Minibinder design against a Bacillaceae DUF1499 domain-containing protein

Target sequence: MNDKKSLEACPSSPNCVSSQSAGEKHNISPISYNSSSDHAYETILKVLNNMSGTKVVEEAKDYIRAECKSKWLKVVSDLEFLIDESKKIIDVRAASRVGYTDLGVNRKRIEYIRQKFIQKV

Starting binder: QNELYKEFKDAVPFVIKNAREALEELKEEDEESYEELKRLVKEAEDFKLEIEKNGGEEPSDEELEKAMEALKALLQ

Predicted structure:
């Protein structure tokens, strides 16, 4: 029984964004929802399962982790979603496993997911 | 110098190295994908050469925008 309460902090490299990190370089807004937390959870899974190059690799209570591979370079990024039921938000983290910078790709991925999430709820 | 340009310049060695490796793996499998990756690699290498030609100075907005598109495509 692992009730995850926070996401790991971003390292100094700019290839990480998180809604729980401070600083303009790393910070990104969480995903807000008005539904039940179970519905929000299932909606994130639906969005991720429709994204090419993305595979859900962990599903736990209020927590989802997916791996996202770039089309060409086989660079893997981890996408994490942590539901905070009390605030009705999904905290997010996207971080590349290798390299120093991702040229904003992880931020773009999270914003894409936010857009698709809003469309489905 | 532009903070965005510095980030793109810093990405160049990583992107070119990994893209060249990917290109070698593809050339026996899928001609259409190979040609697209080859084009992207060329654009990244042209950017590297332009940086070197200009002593690390930021290139024109046109050259920078083209390079940014290629490097982002390679990383997506």
């Amino acid at each position: 029984m692992n009730d995850k309460k926070s996401l790991e902090a971003c390292p100094s490299s700019p290839n990480c964004v998180s809604s729980q990190s401070a600083g303009e370089k790393h910070n990104i807004s969480p995903i807000s929802y008005n539904s039940s937390s179970d519905h929000a959870y299932e909606t994130i899974l639906k969005v991720l399962n429709n994204m090419s190059g993305t595979k859900v690799v962990e599903e736990a209570k209020d927590y989802i982790r997916a791996e996202c591979k770039s089309k060409w370079l086989k660079v893997v990024s981890d996408l994490e979603f942590l539901i905070d039921e009390s605030k009705k938000i999904i905290d997010v983290r996207a971080a590349s496993r290798v390299g120093y910078t991702d040229l904003g790709v992880n931020r773009k991925r999270i914003e894409y997911i936010r857009q698709k999430f809003i469309q489905k709820v | 110098q532009n903070e965005l340009y510095k980030e793109f310049k810093d990405a160049v060695p990583f992107v070119i190295k990994n893209a060249r490796e990917a290109l070698e793996e593809l050339k026996e499998e899928d001609e259409e994908s190979y040609e697209e990756l080859k084009r992207l690699v060329k654009e990244a290498e042209d950017f590297k050469l332009e940086i070197e030609k200009n002593g690390g100075e930021e290139p024109s907005d046109e050259e920078l925008e083209k390079a940014m598109e290629a490097l982002k495509a390679l990383l997506q």

The structures and binding effects described here, however plausible, were predicted rather than measured.

1. Binder Glu7 to Gly and Leu74 to Tyr. Glu7 (helix 1) had hydrogen-bonded to target Thr101 and touched Leu103; Leu74 (helix 3) lay against target Trp72. Per the model, the pair probably impaired recognition severely, and the parent stayed. No reliable complex emerged. Glycine cannot make that side-chain bond, and tyrosine may have been too bulky.

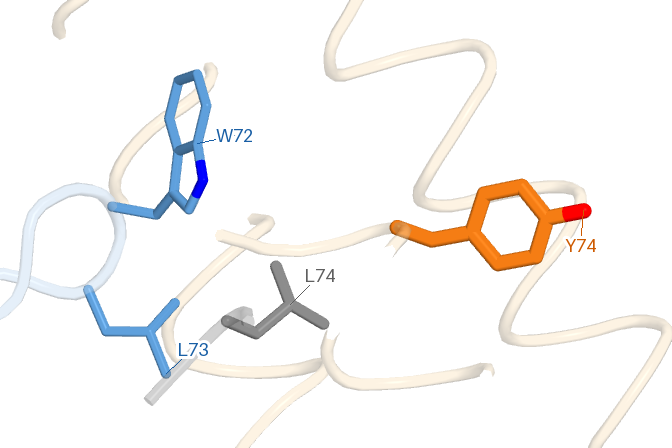
Leu74 to Tyr near target Trp72 and Leu73, overlaid on the parent's pose, with the old side chain gray, the new one orange and target residues blue. Each close-up shows one of several predicted models, with close polar atoms joined by dashes; some don't hold up in repeat predictions, and the text doesn't count them.

2. Glu7 to Arg, Leu75 to Phe and Gln76 to Glu. Glu7 had bonded to target Thr101, Leu75 touched target Asp102 and Leu103, and the terminal Gln76 met target Lys71 and Val105. In this variant, predicted recognition was poorer, so it was dropped. Glu76 formed a salt bridge with target Lys108 and Phe75 reached target Leu73, but losses may have outweighed these: the Thr101 bond and the contacts of binder Asn18 and Leu71.

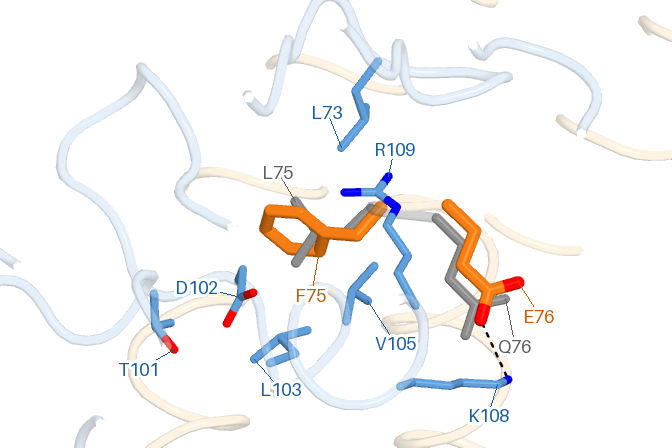
Leu75 to Phe and Gln76 to Glu, with target Leu73, Asp102, Leu103 and Lys108.

3. Ala19 to Leu, Leu26 to Met and Ala73 to Ile. Leu26 had rested on target Trp72, while the alanines only grazed target Leu73 and Trp72, respectively. For modelled binding, the set was very harmful and was discarded. The binder found no dependable placement, perhaps because larger side chains crowded the alanine sites.

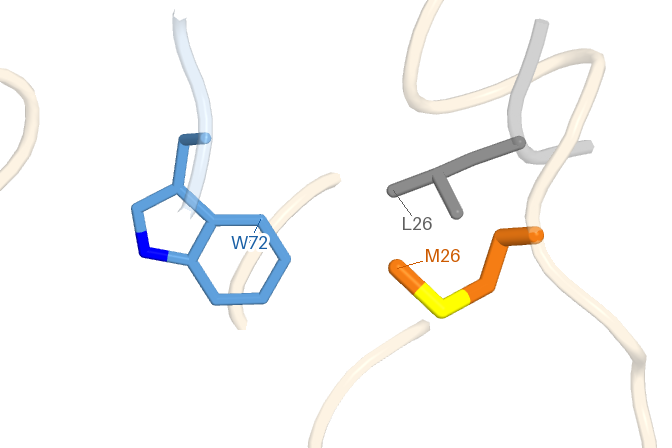
Leu26 to Met beside target Trp72.

4. Phe14 to Met, Val15 to Trp and Leu37 to Val. Phe14 had covered target Val75, Val98 and Gly99, Val15 brushed target Leu73, and Leu37 (helix 2) touched target Trp72. The predicted grip loosened sharply, and the parent remained. Without a trustworthy pose, disrupted hydrophobic packing was only a plausible explanation.

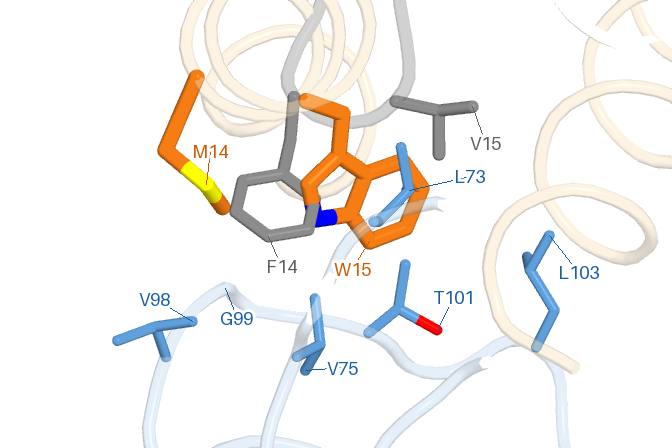
Phe14 to Met and Val15 to Trp, with target Leu73, Val75, Val98 and Gly99.

5. Ala22 to Thr, Glu63 to Leu and Gln76 to Glu. Ala22 had skimmed target Trp72, Glu63 had no lasting contact, and Gln76 met target Lys71 and Val105. Per the model, these replacements probably enhanced recognition, and the variant became the parent. Thr22 hydrogen-bonded to the Trp72 backbone, and Glu76 added a salt bridge to target Lys108 while keeping its backbone bond to Lys71. Either new polar link could have helped; Leu63 stayed off the target.

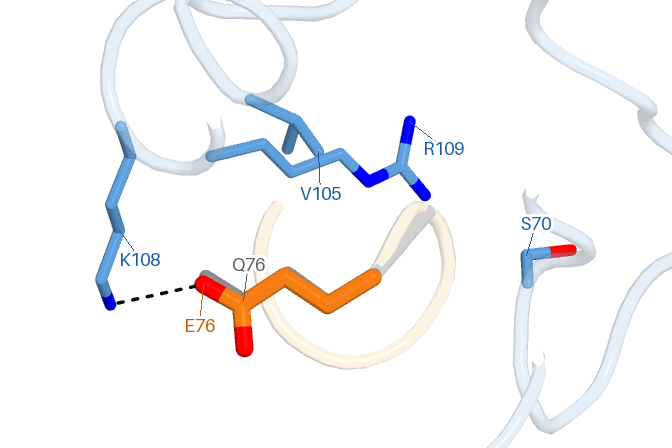
Gln76 to Glu, with target Ser70, Val105, Lys108 and Arg109.

6. Ile16 to Phe and Leu74 to Ile. Ile16 had lain outside the interface, and Leu74 against target Trp72. In this variant, computed recognition was better, and both were carried forward. Phe16 made no stable contact, but Ile74 packed against target Leu73, and binder Leu75 and Glu76 gained backbone hydrogen bonds to target Ser70. Binder Met68 took up contact with target Leu103 as Phe8 lost it. The binder's C-terminus may have seated more snugly.

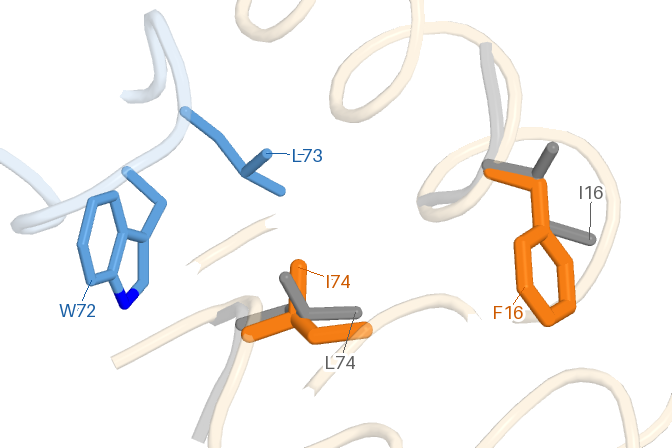
Leu74 to Ile and Ile16 to Phe, with target Trp72 and Leu73.

7. Ala11 to Glu, Val15 to Trp and Asn18 to Tyr, all in helix 1. Ala11 had touched target Leu103; Asn18 and, faintly, Val15 touched target Leu73. For predicted binding, the trio was highly detrimental and was rejected. Glu11 met target Tyr100 and Thr101 instead, and both new rings reached target Val75. However, binder Thr22 lost its hydrogen bond and Glu25 its salt bridge to target Lys74, suggesting that the added bulk displaced the helix.

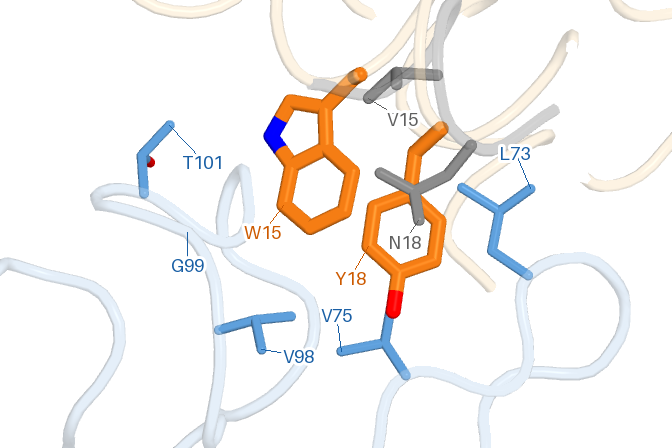
Val15 to Trp and Asn18 to Tyr, with target Leu73, Val75, Val98 and Gly99.

8. Ala11 to Trp, Phe14 to His and Thr22 to Asp. The old residues had engaged target Leu103, the Val75 and Val98 patch, and the Trp72 backbone, respectively. The modelled grip weakened greatly, so the parent stayed. No credible pose was obtained. Tryptophan may not have fitted, and the other two put more polar groups beside hydrophobic target residues.

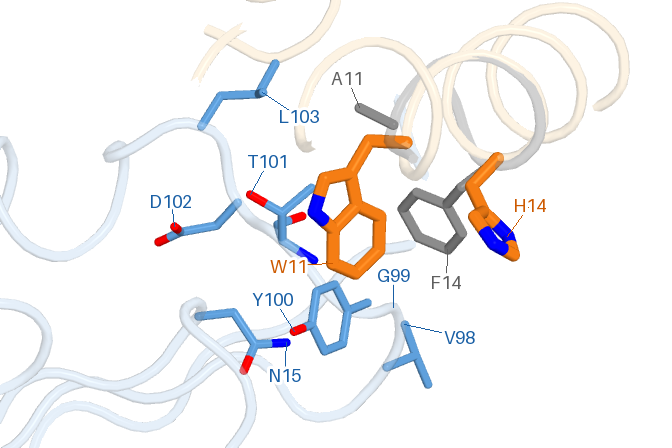
Ala11 to Trp and Phe14 to His, overlaid on the parent's pose, with target Val98, Tyr100 and Leu103.

9. Arg20 to Ala, Ser33 to Asp and Glu43 to Lys. Only Ser33, in helix 2, had consistently touched the target, at Trp72. Per the model, the set probably left recognition intact, and the parent was retained. Asp33 kept that contact and the others made none, so these sites appeared tolerant.

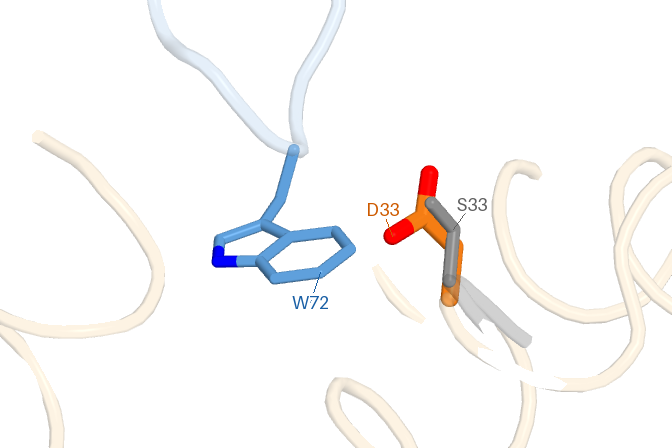
Ser33 to Asp beside target Trp72.

10. Lys6 to Ile and Met68 to Ser. Lys6 had no persistent partner, while Met68 (helix 3) leaned on target Leu103. In this variant, predicted recognition improved, making it the parent. Ile6 stayed clear of the target, Ser68 hardly reached Leu103, and binder Glu7 lost its contact there too. The contacts did not explain the gain.

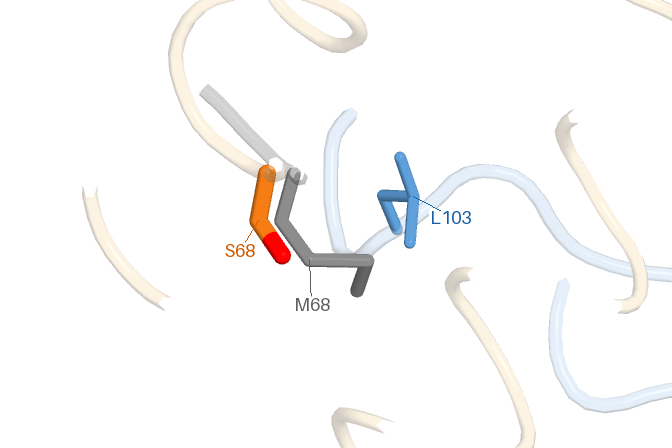
Met68 to Ser near target Leu103.

11. Tyr5 to Phe, Leu40 to Met and Lys72 to Ala. Tyr5 had been off the interface, Leu40 touched target Trp72, and binder Lys72 lay against target Leu103 and Val105. For computed binding, the combination was beneficial and was adopted. Phe5 remained apart, Met40 kept the Trp72 contact, and Ala72 only brushed its neighbours. Binder Asp10 gained target Tyr100, while Glu76 lost its Ser70 bond. Flexible methionine may have fitted the indole ring better, or removing a positive charge near target Lys108 may have helped.

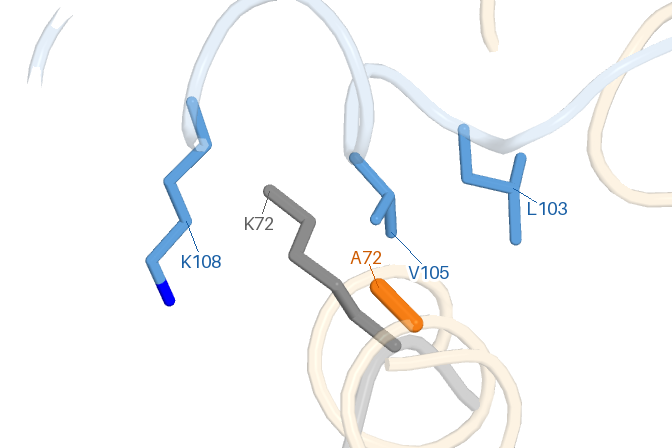
Lys72 to Ala, with target Leu103, Val105 and Lys108.

12. Ala11 to Arg, Ala72 to Arg and Ile74 to Tyr. Ala11 had touched target Leu103, Ala72 grazed target Leu103 and Val105, and Ile74 met target Leu73. The expected grip slackened drastically, and the variant was set aside. No convincing complex formed. As in earlier steps, larger residues at 11 and tyrosine at 74 accompanied a steep loss, suggesting limited room.

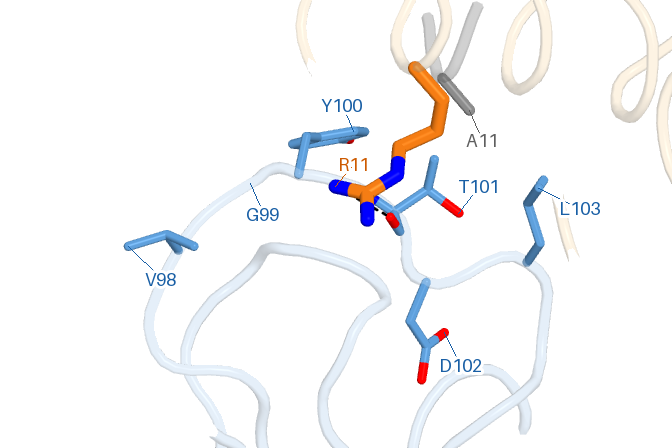
Ala11 to Arg, with target Val98, Tyr100, Thr101 and Leu103.

13. Asp10 to Phe, Met40 to Leu and Leu75 to Lys. Asp10 had touched target Tyr100, Met40 target Trp72, and Leu75 target Leu73, Asp102 and Leu103. Per the model, these probably impaired recognition, and the parent stood. Phe10 and Leu40 kept the same partners, but Lys75 lost Leu103 despite retaining the backbone bond to target Ser70. A charged side chain likely suited this largely hydrophobic spot poorly.

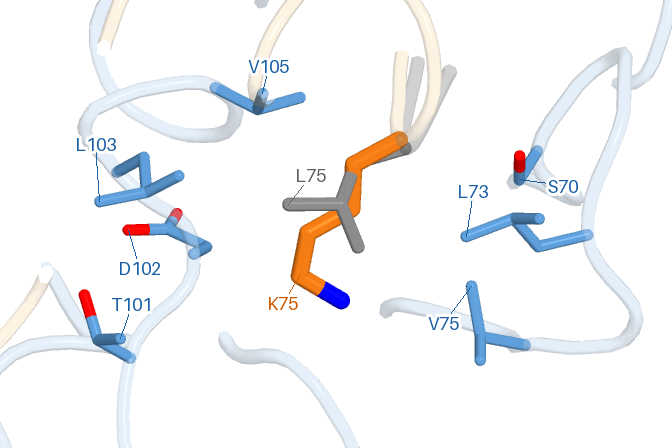
Leu75 to Lys, with target Ser70, Leu73, Asp102 and Leu103.

14. Phe14 to Ile and Glu76 to Arg. Phe14 had covered target Val75 and Val98, and Glu76 paired with target Lys108. In this variant, modelled recognition was weaker, so neither was kept. Ile14 left the valines for target Tyr100, which binder Asp10 lost. Arg76 gave up the salt bridge, though binder Glu69 picked up Lys108. Lost packing and charge repulsion could both have contributed.

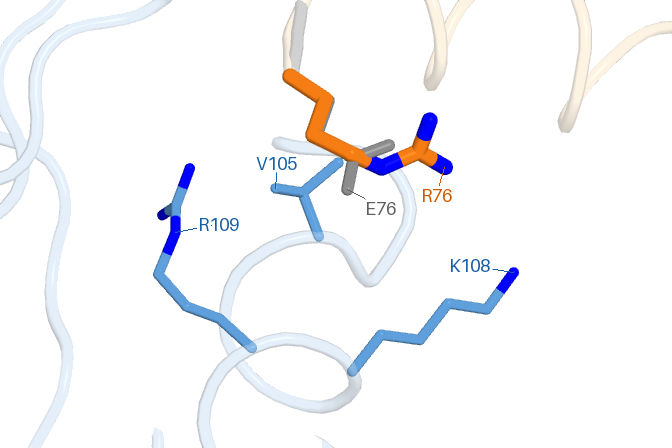
Glu76 to Arg, with target Val105, Lys108 and Arg109.

15. Ala19 to Ser and Lys38 to Arg. Ala19 had just reached target Leu73, and Lys38 had no regular contact. For predicted binding, the pair was inconsequential, and the parent stayed. Ser19 still grazed Leu73 and Arg38 found no partner, as might be expected of conservative, peripheral replacements.

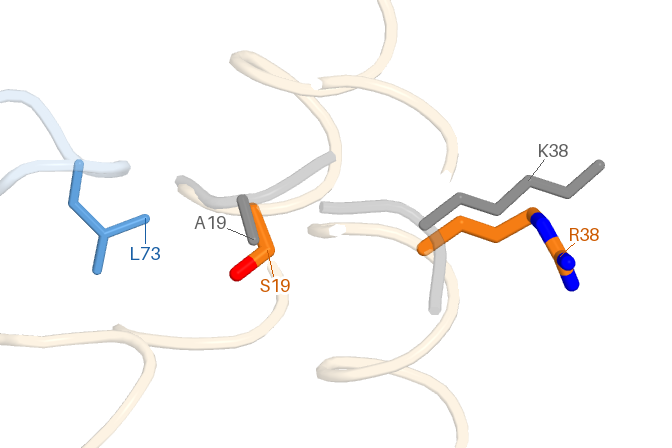
Ala19 to Ser and Lys38 to Arg, with target Leu73.

16. Glu7 to His, Phe8 to Ile and Ile74 to Val. Glu7 had touched target Pro14 and bonded to Thr101, Phe8 skimmed target Leu103, and Ile74 met target Leu73. The computed grip loosened, and the variant was dropped. Each position kept its neighbours, but His7 lacked the hydrogen bond. That loss, or valine's smaller surface, may have been responsible.

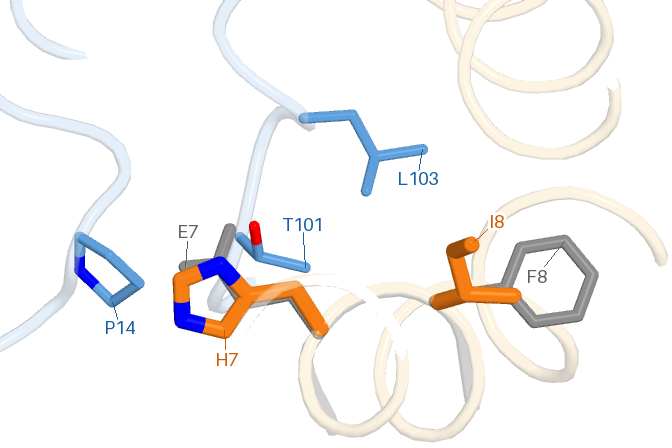
Glu7 to His and Phe8 to Ile, with target Pro14, Thr101 and Leu103.

The best design came from step 11 and also carried the replacements of steps 5, 6 and 10. It was predicted to bind far better than the starting binder, with a confidently modelled interface.

Final binder: QNELFIEFKDAVPFVFKNARETLEELKEEDEESYEELKRMVKEAEDFKLEIEKNGGEEPSDELLEKASEALAAILE

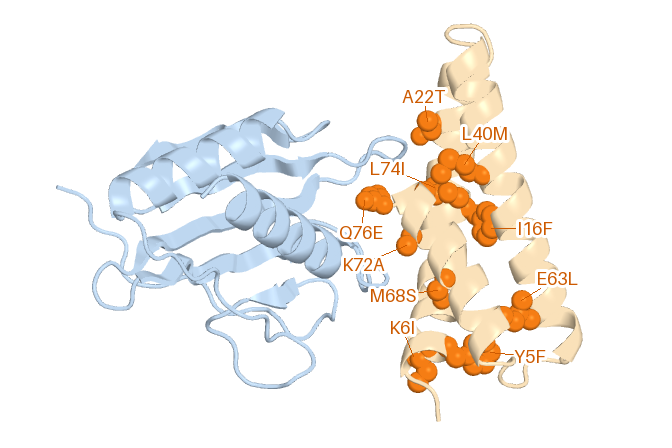
The final complex, with the target pale blue, the binder pale orange and side chains that differ from the start as orange spheres.

Replacements always came in groups, so single-position preferences remained inferences. The predictions favored enclosing target Trp72 with binder Leu26, Leu37 and Met40, flanked by Ser33 and Glu36, with Thr22 bonding to its backbone. They favored aliphatic side chains on the target's exposed leucines (Ile74 and Leu75 on Leu73; Ala11, Leu71 and Leu75 on Leu103) and aromatic Phe14 over target Val75 and Val98. Glutamates supplied polar anchors: binder Glu7 to target Thr101, Glu25 to Lys74, Glu36 to Lys71 and Glu76 to Lys108. The predictions disfavored variants that enlarged binder Ala11, replaced Glu7, Phe14 or Leu75, or placed tryptophan at 15, tyrosine at 74 or arginine at 76.